# A minibinder against FliS, substitution by substitution

A tryptophan lies among leucines and isoleucines on a helical face of FliS, a bacterial flagellar secretion chaperone. That face is the target of a 68-residue minibinder. All structures and outcomes here come from computation, and none has been measured.

Target sequence: MFNQGVRAYAQVKVETAVTTANPVQLVVLLYEGAISAIASAKGEMERRNIAEKARLINKAIDIIEGLRNALEFNQGGEIAVSLNDLYLYMIQRLSTANLKNDPALLEEVSGLLTEILGAWETLAQSREGADEAAAAAPPTTSGSIASRA

Starting binder sequence: SGEEEALLKIMLIIMNFFERQAIKKGSKYKDKLREIRKKFVSLFKSKKASFEEMLKIFEEFISIVKKD

A model of the two together, with the target as the first chain:
Amino acid sequence: MFNQGVRAYAQVKVETAVTTANPVQLVVLLYEGAISAIASAKGEMERRNIAEKARLINKAIDIIEGLRNALEFNQGGEIAVSLNDLYLYMIQRLSTANLKNDPALLEEVSGLLTEILGAWETLAQSREGADEAAAAAPPTTSGSIASRA
Amino acid sequence: SGEEEALLKIMLIIMNFFERQAIKKGSKYKDKLREIRKKFVSLFKSKKASFEEMLKIFEEFISIVKKD
Repeated sequence: MFNQGVRAYAQVKVETAVTTANPVQLVVLLYEGAISAIASAKGEMERRNIAEKARLINKAIDIIEGLRNALEFNQGGEIAVSLNDLYLYMIQRLSTANLKNDPALLEEVSGLLTEILGAWETLAQSREGADEAAAAAPPTTSGSIASRA
Repeated sequence: SGEEEALLKIMLIIMNFFERQAIKKGSKYKDKLREIRKKFVSLFKSKKASFEEMLKIFEEFISIVKKD
């Protein structure tokens, strides 16, 4: 380890994982899983395989609930609250799609997930490049900065 | 930074979603929401605003959504 100031702003792979860095790749995988389950459910809905469609929709709901439960409200402010509301909306639309066998509602949720996934993928790739190229990190301060702005 | 840019993109996705919902239900706030979103997009593209300024615009948008 070098100077604490340089380490504090540069070398952050482990420390950023305390804030967000490592979980971003997990979030990407969860989004991909939910989108895949919805696509499969749409196919089973078209084939009128009601039991398999319901299982796949419930899988997507479980993934989105996991994403919702992982939100950091203490630090996230209105972004976290808004994202929570969006996840709840998605769950409600998926439940309605299941009840009514309505593929348009599956498509609606899949579209929302796909848009947000794009942002997470960009972030995940940015952090991977930064980790490999740079030793620069912000302070390792997730607990000690809790009283900060 | 890359983290701030990703968060700004997520804010924009959220704003687009709520604006579409306001249009679908005929909200009296739909034109106000569109105006705020366009301001956000303009500042995002021009890079004239700090992250904190962009966050404040997003919070204004959400406050109106909550009134509706």

At the start, the binder's first helix lies along the site, with I10 against the target's W120 and A119. Its third helix meets the target's E78 and I79. Every substitution is in the binder, and each design is compared with the parent, meaning the best design up to that point.

## Q21N

Q: Binder Q21, in the first helix, hydrogen-bonds to target Y89 and rests against it. Is Q21N predicted to weaken or strengthen the association?

A: It weakens it greatly, and the starting design remains the parent. No reliable bound structure emerges. Asparagine keeps the amide but is one carbon shorter, so it may fall short of Y89.

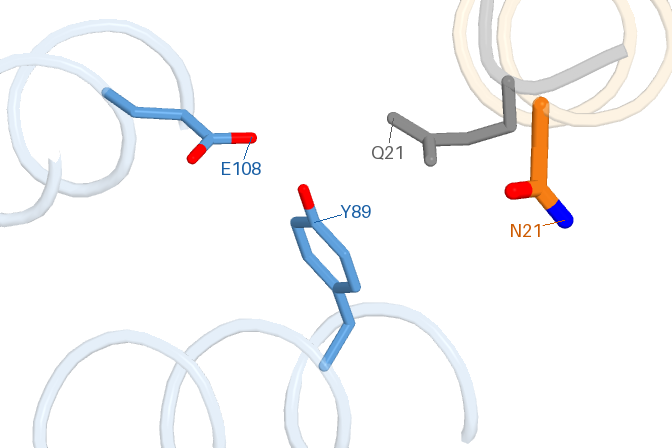
Q21N near target Y89 and E108, with the old side chain gray, the new one orange and target residues blue. Dashes in these pictures mark polar contacts in a single prediction; only those that persist from model to model count as bonds in the text.

## G2A

Q: Binder G2, at the start of the first helix, only grazes target S126. Is G2A predicted to bind less well than the parent?

A: No, it is predicted to bind better and becomes the parent. A2 brushes target L123 and S126. Elsewhere, binder L7 settles against target I79, while Q21 loses its packing on Y89. Alanine favors a helix more than glycine does, which may steady this end of the binder.

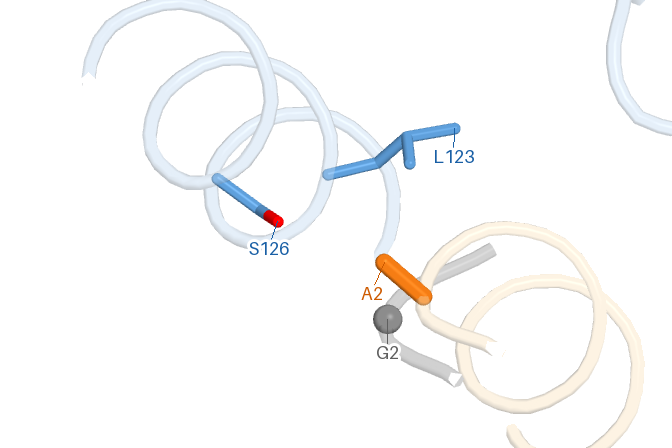
G2A beside target L123 and S126.

## I14A+R20Q

Q: In the first helix, I14 packs against target S82 and L83, while R20 skims target L112 and E115. How does predicted binding shift, if at all, with I14A+R20Q?

A: It shifts far downward, with no dependable pose, and the parent stays. Alanine probably leaves a gap where isoleucine filled the interface, though the loss of R20's charge near E115 could also contribute.

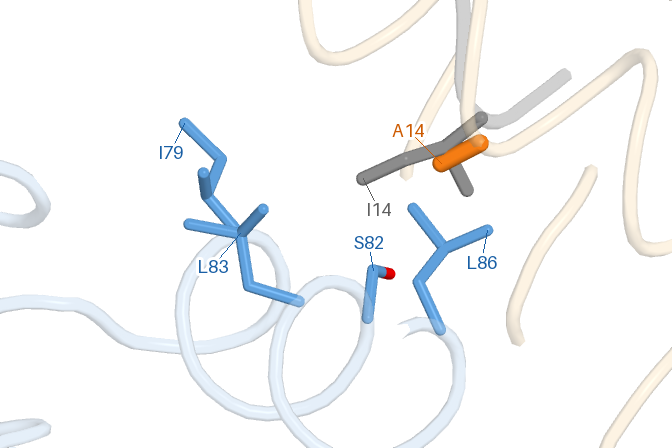
I14A facing target I79, S82, L83 and L86.

## M11H

Q: Binder M11 lies against target I79. Would M11H hurt the binder's modelled grip?

A: Yes, it would weaken predicted binding severely, so M11 stays. The complex cannot be modelled with confidence. A flexible, nonpolar methionine can mold itself around an isoleucine, something histidine's rigid, polar ring probably does poorly.

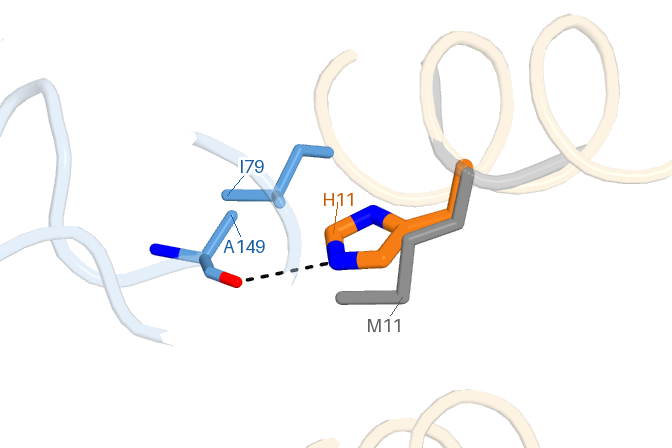
M11H with target I79 and A149.

## F17R+Q21Y

Q: Binder F17 nestles against target L86, Y89 and L112, and Q21 now only brushes target Y89 and E108. Following F17R+Q21Y, how does predicted binding compare with the parent's?

A: It is far worse, without a credible pose, and the pair is dropped. Arginine would bring a charge into a hydrophobic patch that suits phenylalanine. The bulky tyrosine at 21 may be at fault too, and this design cannot separate the two.

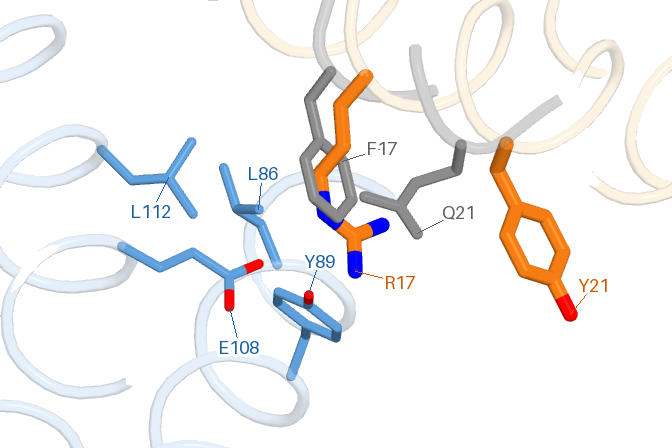
F17R+Q21Y among target L86, Y89, E108 and L112.

## E3K+I13D

Q: Binder E3 forms a salt bridge with target R127, and I13 packs against target E115 and I116. Is E3K+I13D expected to weaken or strengthen the association?

A: It weakens it sharply, leaving the bound arrangement uncertain and the parent unchanged. Both substitutions could set like charges together, lysine near R127 and aspartate near E115. Aspartate also offers little nonpolar surface to I116.

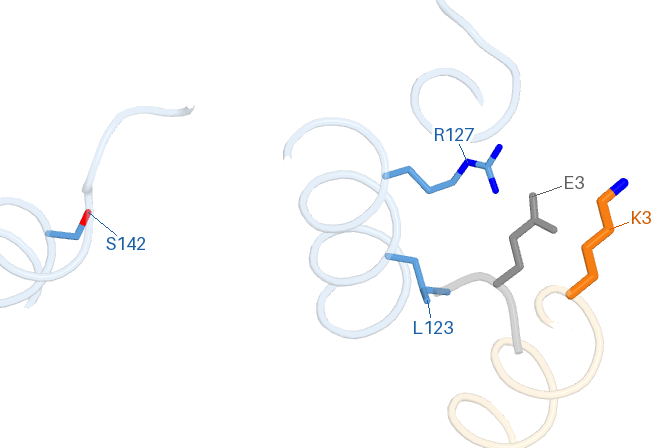
E3K near target L123, R127 and S142.

## E3K+A6D

Q: Binder E3 pairs with target R127, and A6, a helical turn along, sits against target L123. Is E3K+A6D predicted to bind less well than the parent?

A: Yes, far less well, and it is set aside with no trustworthy pose. Aspartate would press a charge against a leucine where a small methyl group fits. Since E3K appears in both this design and the previous one, neither A6D nor I13D can be blamed alone.

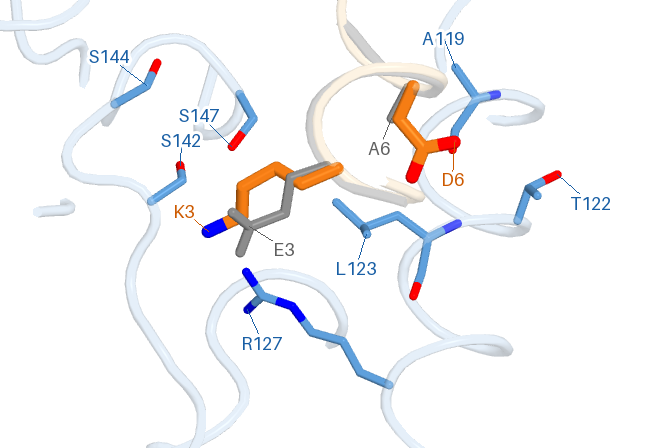
A6D+E3K laid onto the earlier design's pose, near target A119, T122, L123 and R127.

## Q21H

Q: Binder Q21 makes only light contact with target Y89 and E108. How does computed binding shift, if at all, with Q21H?

A: It drops steeply, no convincing complex forms, and glutamine stays. Histidine, like asparagine and tyrosine, may lack glutamine's combination of reach and flexibility. The parent's faint contacts here do not explain so large a loss.

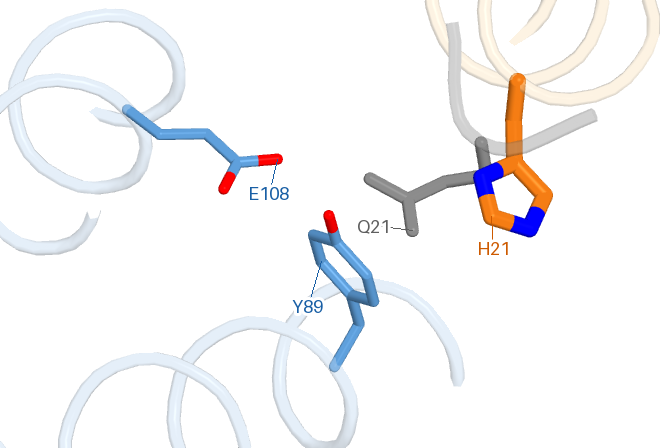
Q21H beside target Y89 and E108.

## L7E

Q: Binder L7, in the first helix, rests on target I79. Would L7E hurt the predicted grip?

A: No, binding should hold about steady, and with no gain the parent keeps L7. E7 still packs against I79, although binder L55 loses its contact with that residue. Glutamate's methylene groups may stand in for leucine while its charge stays exposed to water.

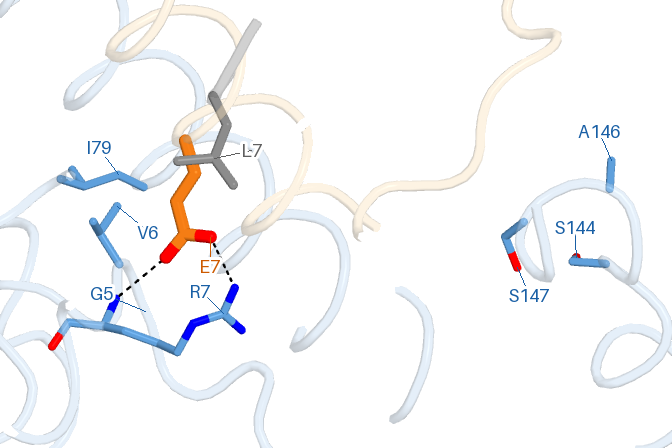
L7E with target I79 and nearby residues including R7, S144 and S147.

## L7I

Q: The parent's L7 again starts out against target I79. Following L7I, how does the binder compare with the parent in modelled binding?

A: It binds worse in the model, so leucine stays. I7 hardly reaches I79, and binder L55 loses its contact there. L55 does the same with L7E, so the likelier cause is shape: isoleucine branches next to the backbone, whereas leucine and glutamate extend outward first.

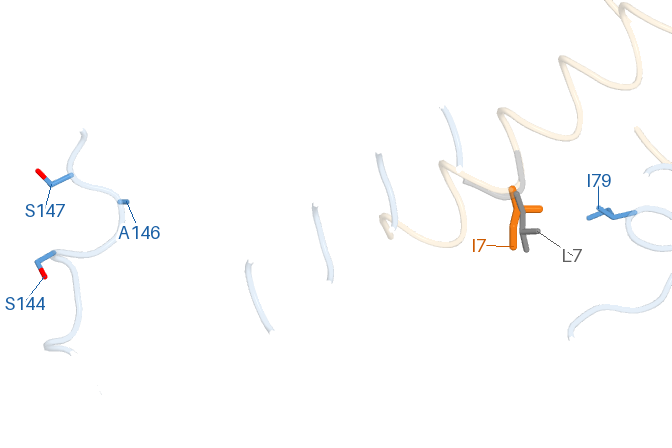
L7I near target I79, S144, A146 and S147.

## Q21K

Q: Binder Q21 sits at the fringe of target Y89 and E108. Is Q21K predicted to weaken or strengthen the association?

A: It weakens it, though less than the other substitutions at 21, and is not kept. K21 grazes Y89 and forms no salt bridge with E108. Lysine has length and flexibility but no amide, which suggests that this position favors glutamine's reach and head group together.

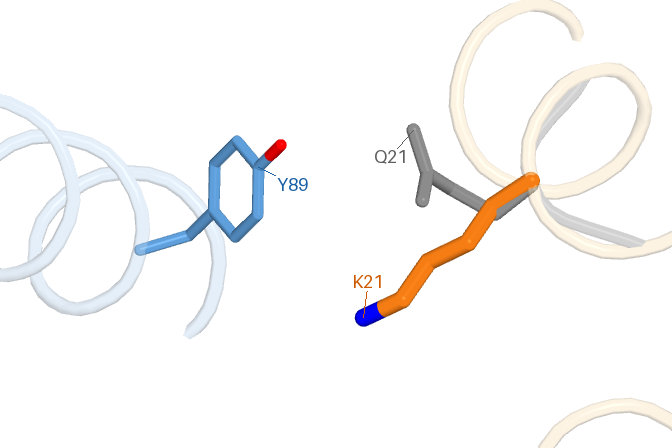
Q21K beside target Y89, with the old binder laid onto the new pose.

## E3L+M54K

Q: Binder E3 holds its salt bridge to target R127, while M54, in the third helix, has no lasting target contact. Is E3L+M54K expected to bind less well than the parent?

A: No, it is expected to bind better, and it becomes the parent. L3 packs against target L123 and makes a backbone hydrogen bond with target E128. Binder A2 also gains packing and a backbone hydrogen bond with E128, while K54 stays clear of the target.

The salt bridge appears dispensable, perhaps because nonpolar contact with L123 more than replaces it. The substitutions arrive together, however, so M54K may share the credit.

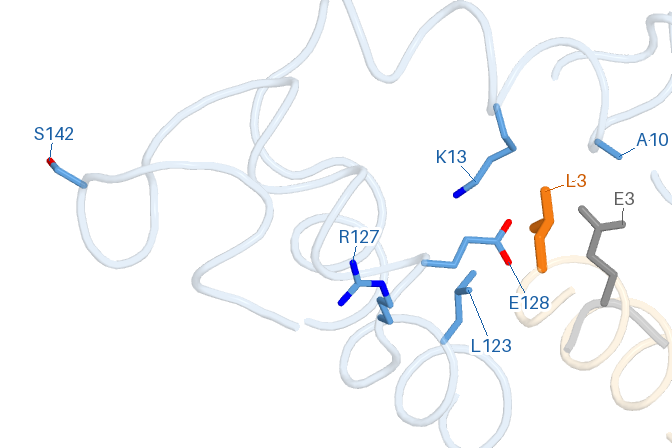
E3L near target L123, R127 and E128.

## F51R+I62F

Q: In the third helix, F51 makes no steady contact with the target, and I62 lightly touches target E78 and S82. How does predicted binding shift, if at all, with F51R+I62F?

A: It falls a long way, the pose is unresolved, and the parent stands. Phenylalanine may be too bulky for the space at 62, or arginine at 51 may disturb the binder's own packing.

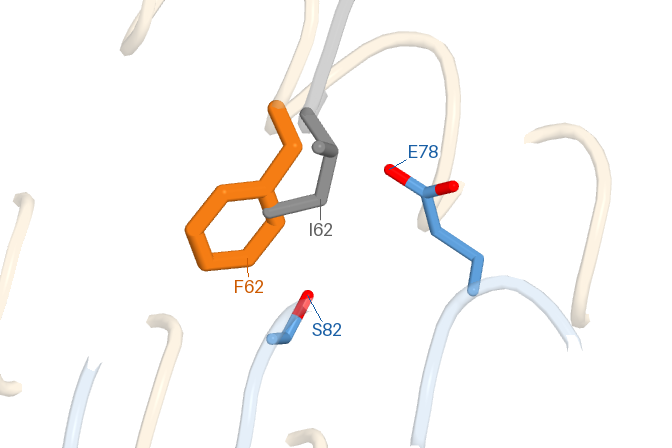
I62F facing target E78 and S82.

## R20Y+I62E

Q: Binder R20 skims target L112 and E115, and I62 lies at the edge of target E78 and S82. Would R20Y+I62E hurt the computed grip?

A: Yes, it would greatly weaken predicted binding, so neither substitution is kept. There is no reliable structure to inspect. Glutamate at 62 could repel E78, and tyrosine removes a positive charge near E115, but neither position is ever changed alone.

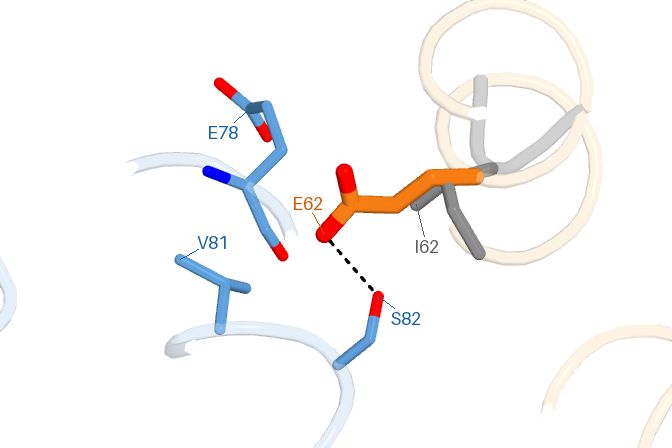
I62E near target E78, V81 and S82.

## K9R+F51Y

Q: Binder K9, in the first helix, lies against target A119, while F51 has no steady partner on the target. Following K9R+F51Y, how does predicted binding compare with the parent's?

A: It is better, and this design is the new parent. R9 keeps the A119 contact and adds a hydrogen bond to target T122, while Y51 just reaches target I79. Arginine's longer, forked end plausibly finds a partner that lysine misses. Tyrosine, unlike arginine at 51, preserves the aromatic ring, and either substitution could supply the gain.

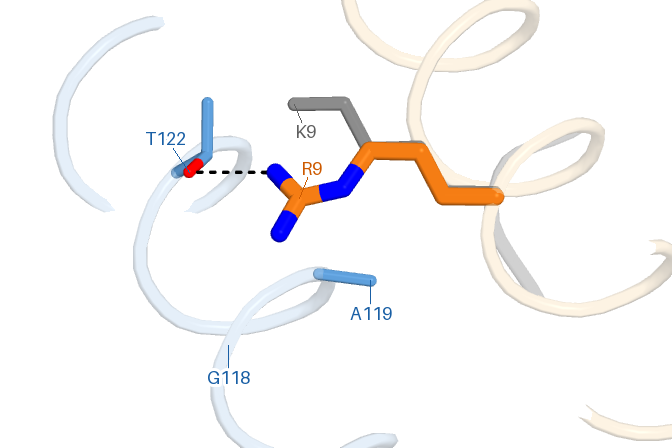
K9R beside target G118, A119 and T122.

## I14Q+Y51H

Q: Binder I14 sits against target S82 and L83, and Y51 grazes target I79. Is I14Q+Y51H predicted to weaken or strengthen the association?

A: It weakens it heavily, yields no secure pose, and is discarded. Alanine at 14 removes bulk and glutamine adds polarity, so both results fit a need for a sizeable hydrophobic side chain. Each comes with a second substitution, so this remains an inference.

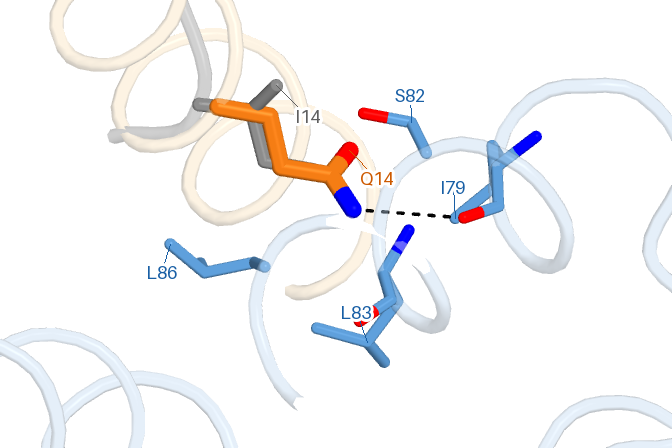
I14Q facing target I79, S82, L83 and L86.

## K24S

Q: Binder K24, late in the first helix, makes slight contact with target E108. Is K24S predicted to bind less well than the parent?

A: Yes, less well, so lysine stays. S24 has no persistent target contact. Even without a salt bridge, lysine may attract E108 from a distance, and it also supports a helix better than serine does.

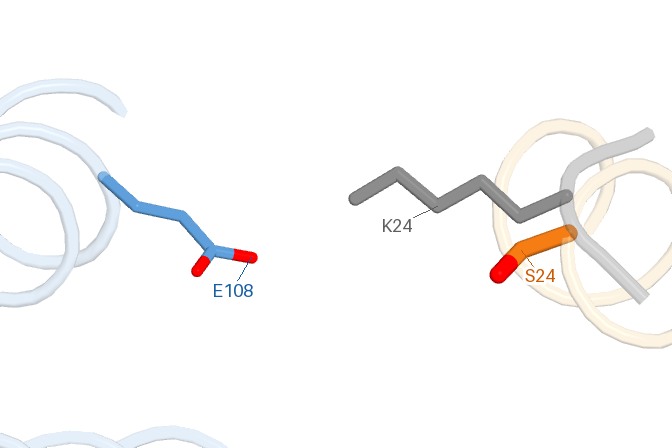
K24S near target E108.

## K30A+L33A

Q: Binder K30 and L33 lie in the second helix, and neither has a steady target contact. How does modelled binding shift, if at all, with K30A+L33A?

A: It shifts upward, and both substitutions are carried forward. Neither alanine engages the target, so contacts do not explain the gain. A change in how the binder's helices settle together is one possibility.

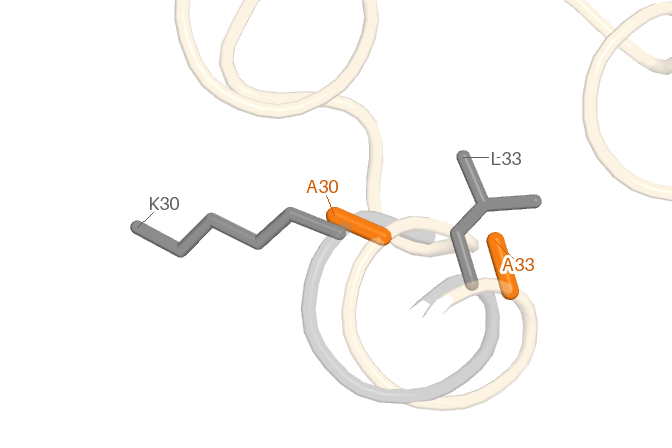
K30A+L33A, with no target residue close enough to be drawn.

## The resulting binder

The best design overall is G2A+E3L+K9R+K30A+L33A+F51Y+M54K. It is predicted to bind far better than the starting design, and its interface is modelled with confidence.

Final binder sequence: SALEEALLRIMLIIMNFFERQAIKKGSKYADKAREIRKKFVSLFKSKKASYEEKLKIFEEFISIVKKD

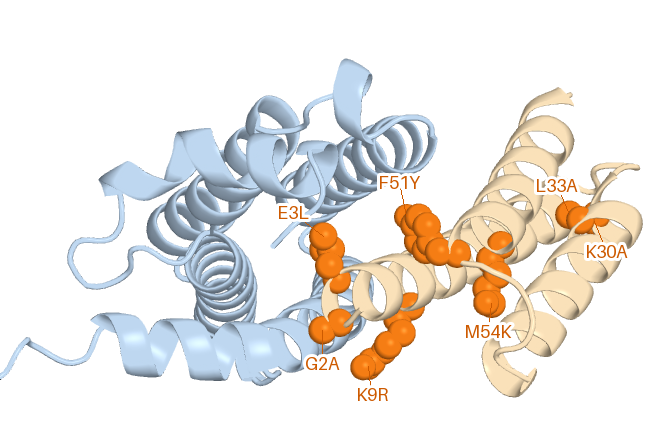
The whole final complex, with the target pale blue, the binder pale orange and side chains that differ from the start as orange spheres.

## What FliS wants from a binder

The predictions favor a nonpolar stripe along the binder's first helix. I10 sits at its center, against target I79, L83, I116, A119 and W120, though it is never varied here. Around it, M11 covers target I79, I13 meets E115 and I116, I14 meets S82 and L83, and F17 fits against L86, Y89 and L112. Position 7 accepts leucine or glutamate, either of which reaches I79.

Near target L123 and E128, the favored designs carry alanine at 2 and 6 and leucine at 3. At the margins they carry long polar side chains: arginine at 9 for target T122, glutamine at 21 near Y89, and lysine at 24 near E108. From the third helix, F58, E59 and I62 pack against target E78, with F58 also touching I79, and K66 supplies a salt bridge to E78.

The predictions argue most directly against histidine at 11, isoleucine at 7, serine at 24 and the tested replacements for Q21. Paired substitutions add less certain warnings against lysine at 3, charge at 6, 13 or 17, a small or polar residue at 14, replacing R20, arginine or histidine at 51, and a bulky or acidic residue at 62.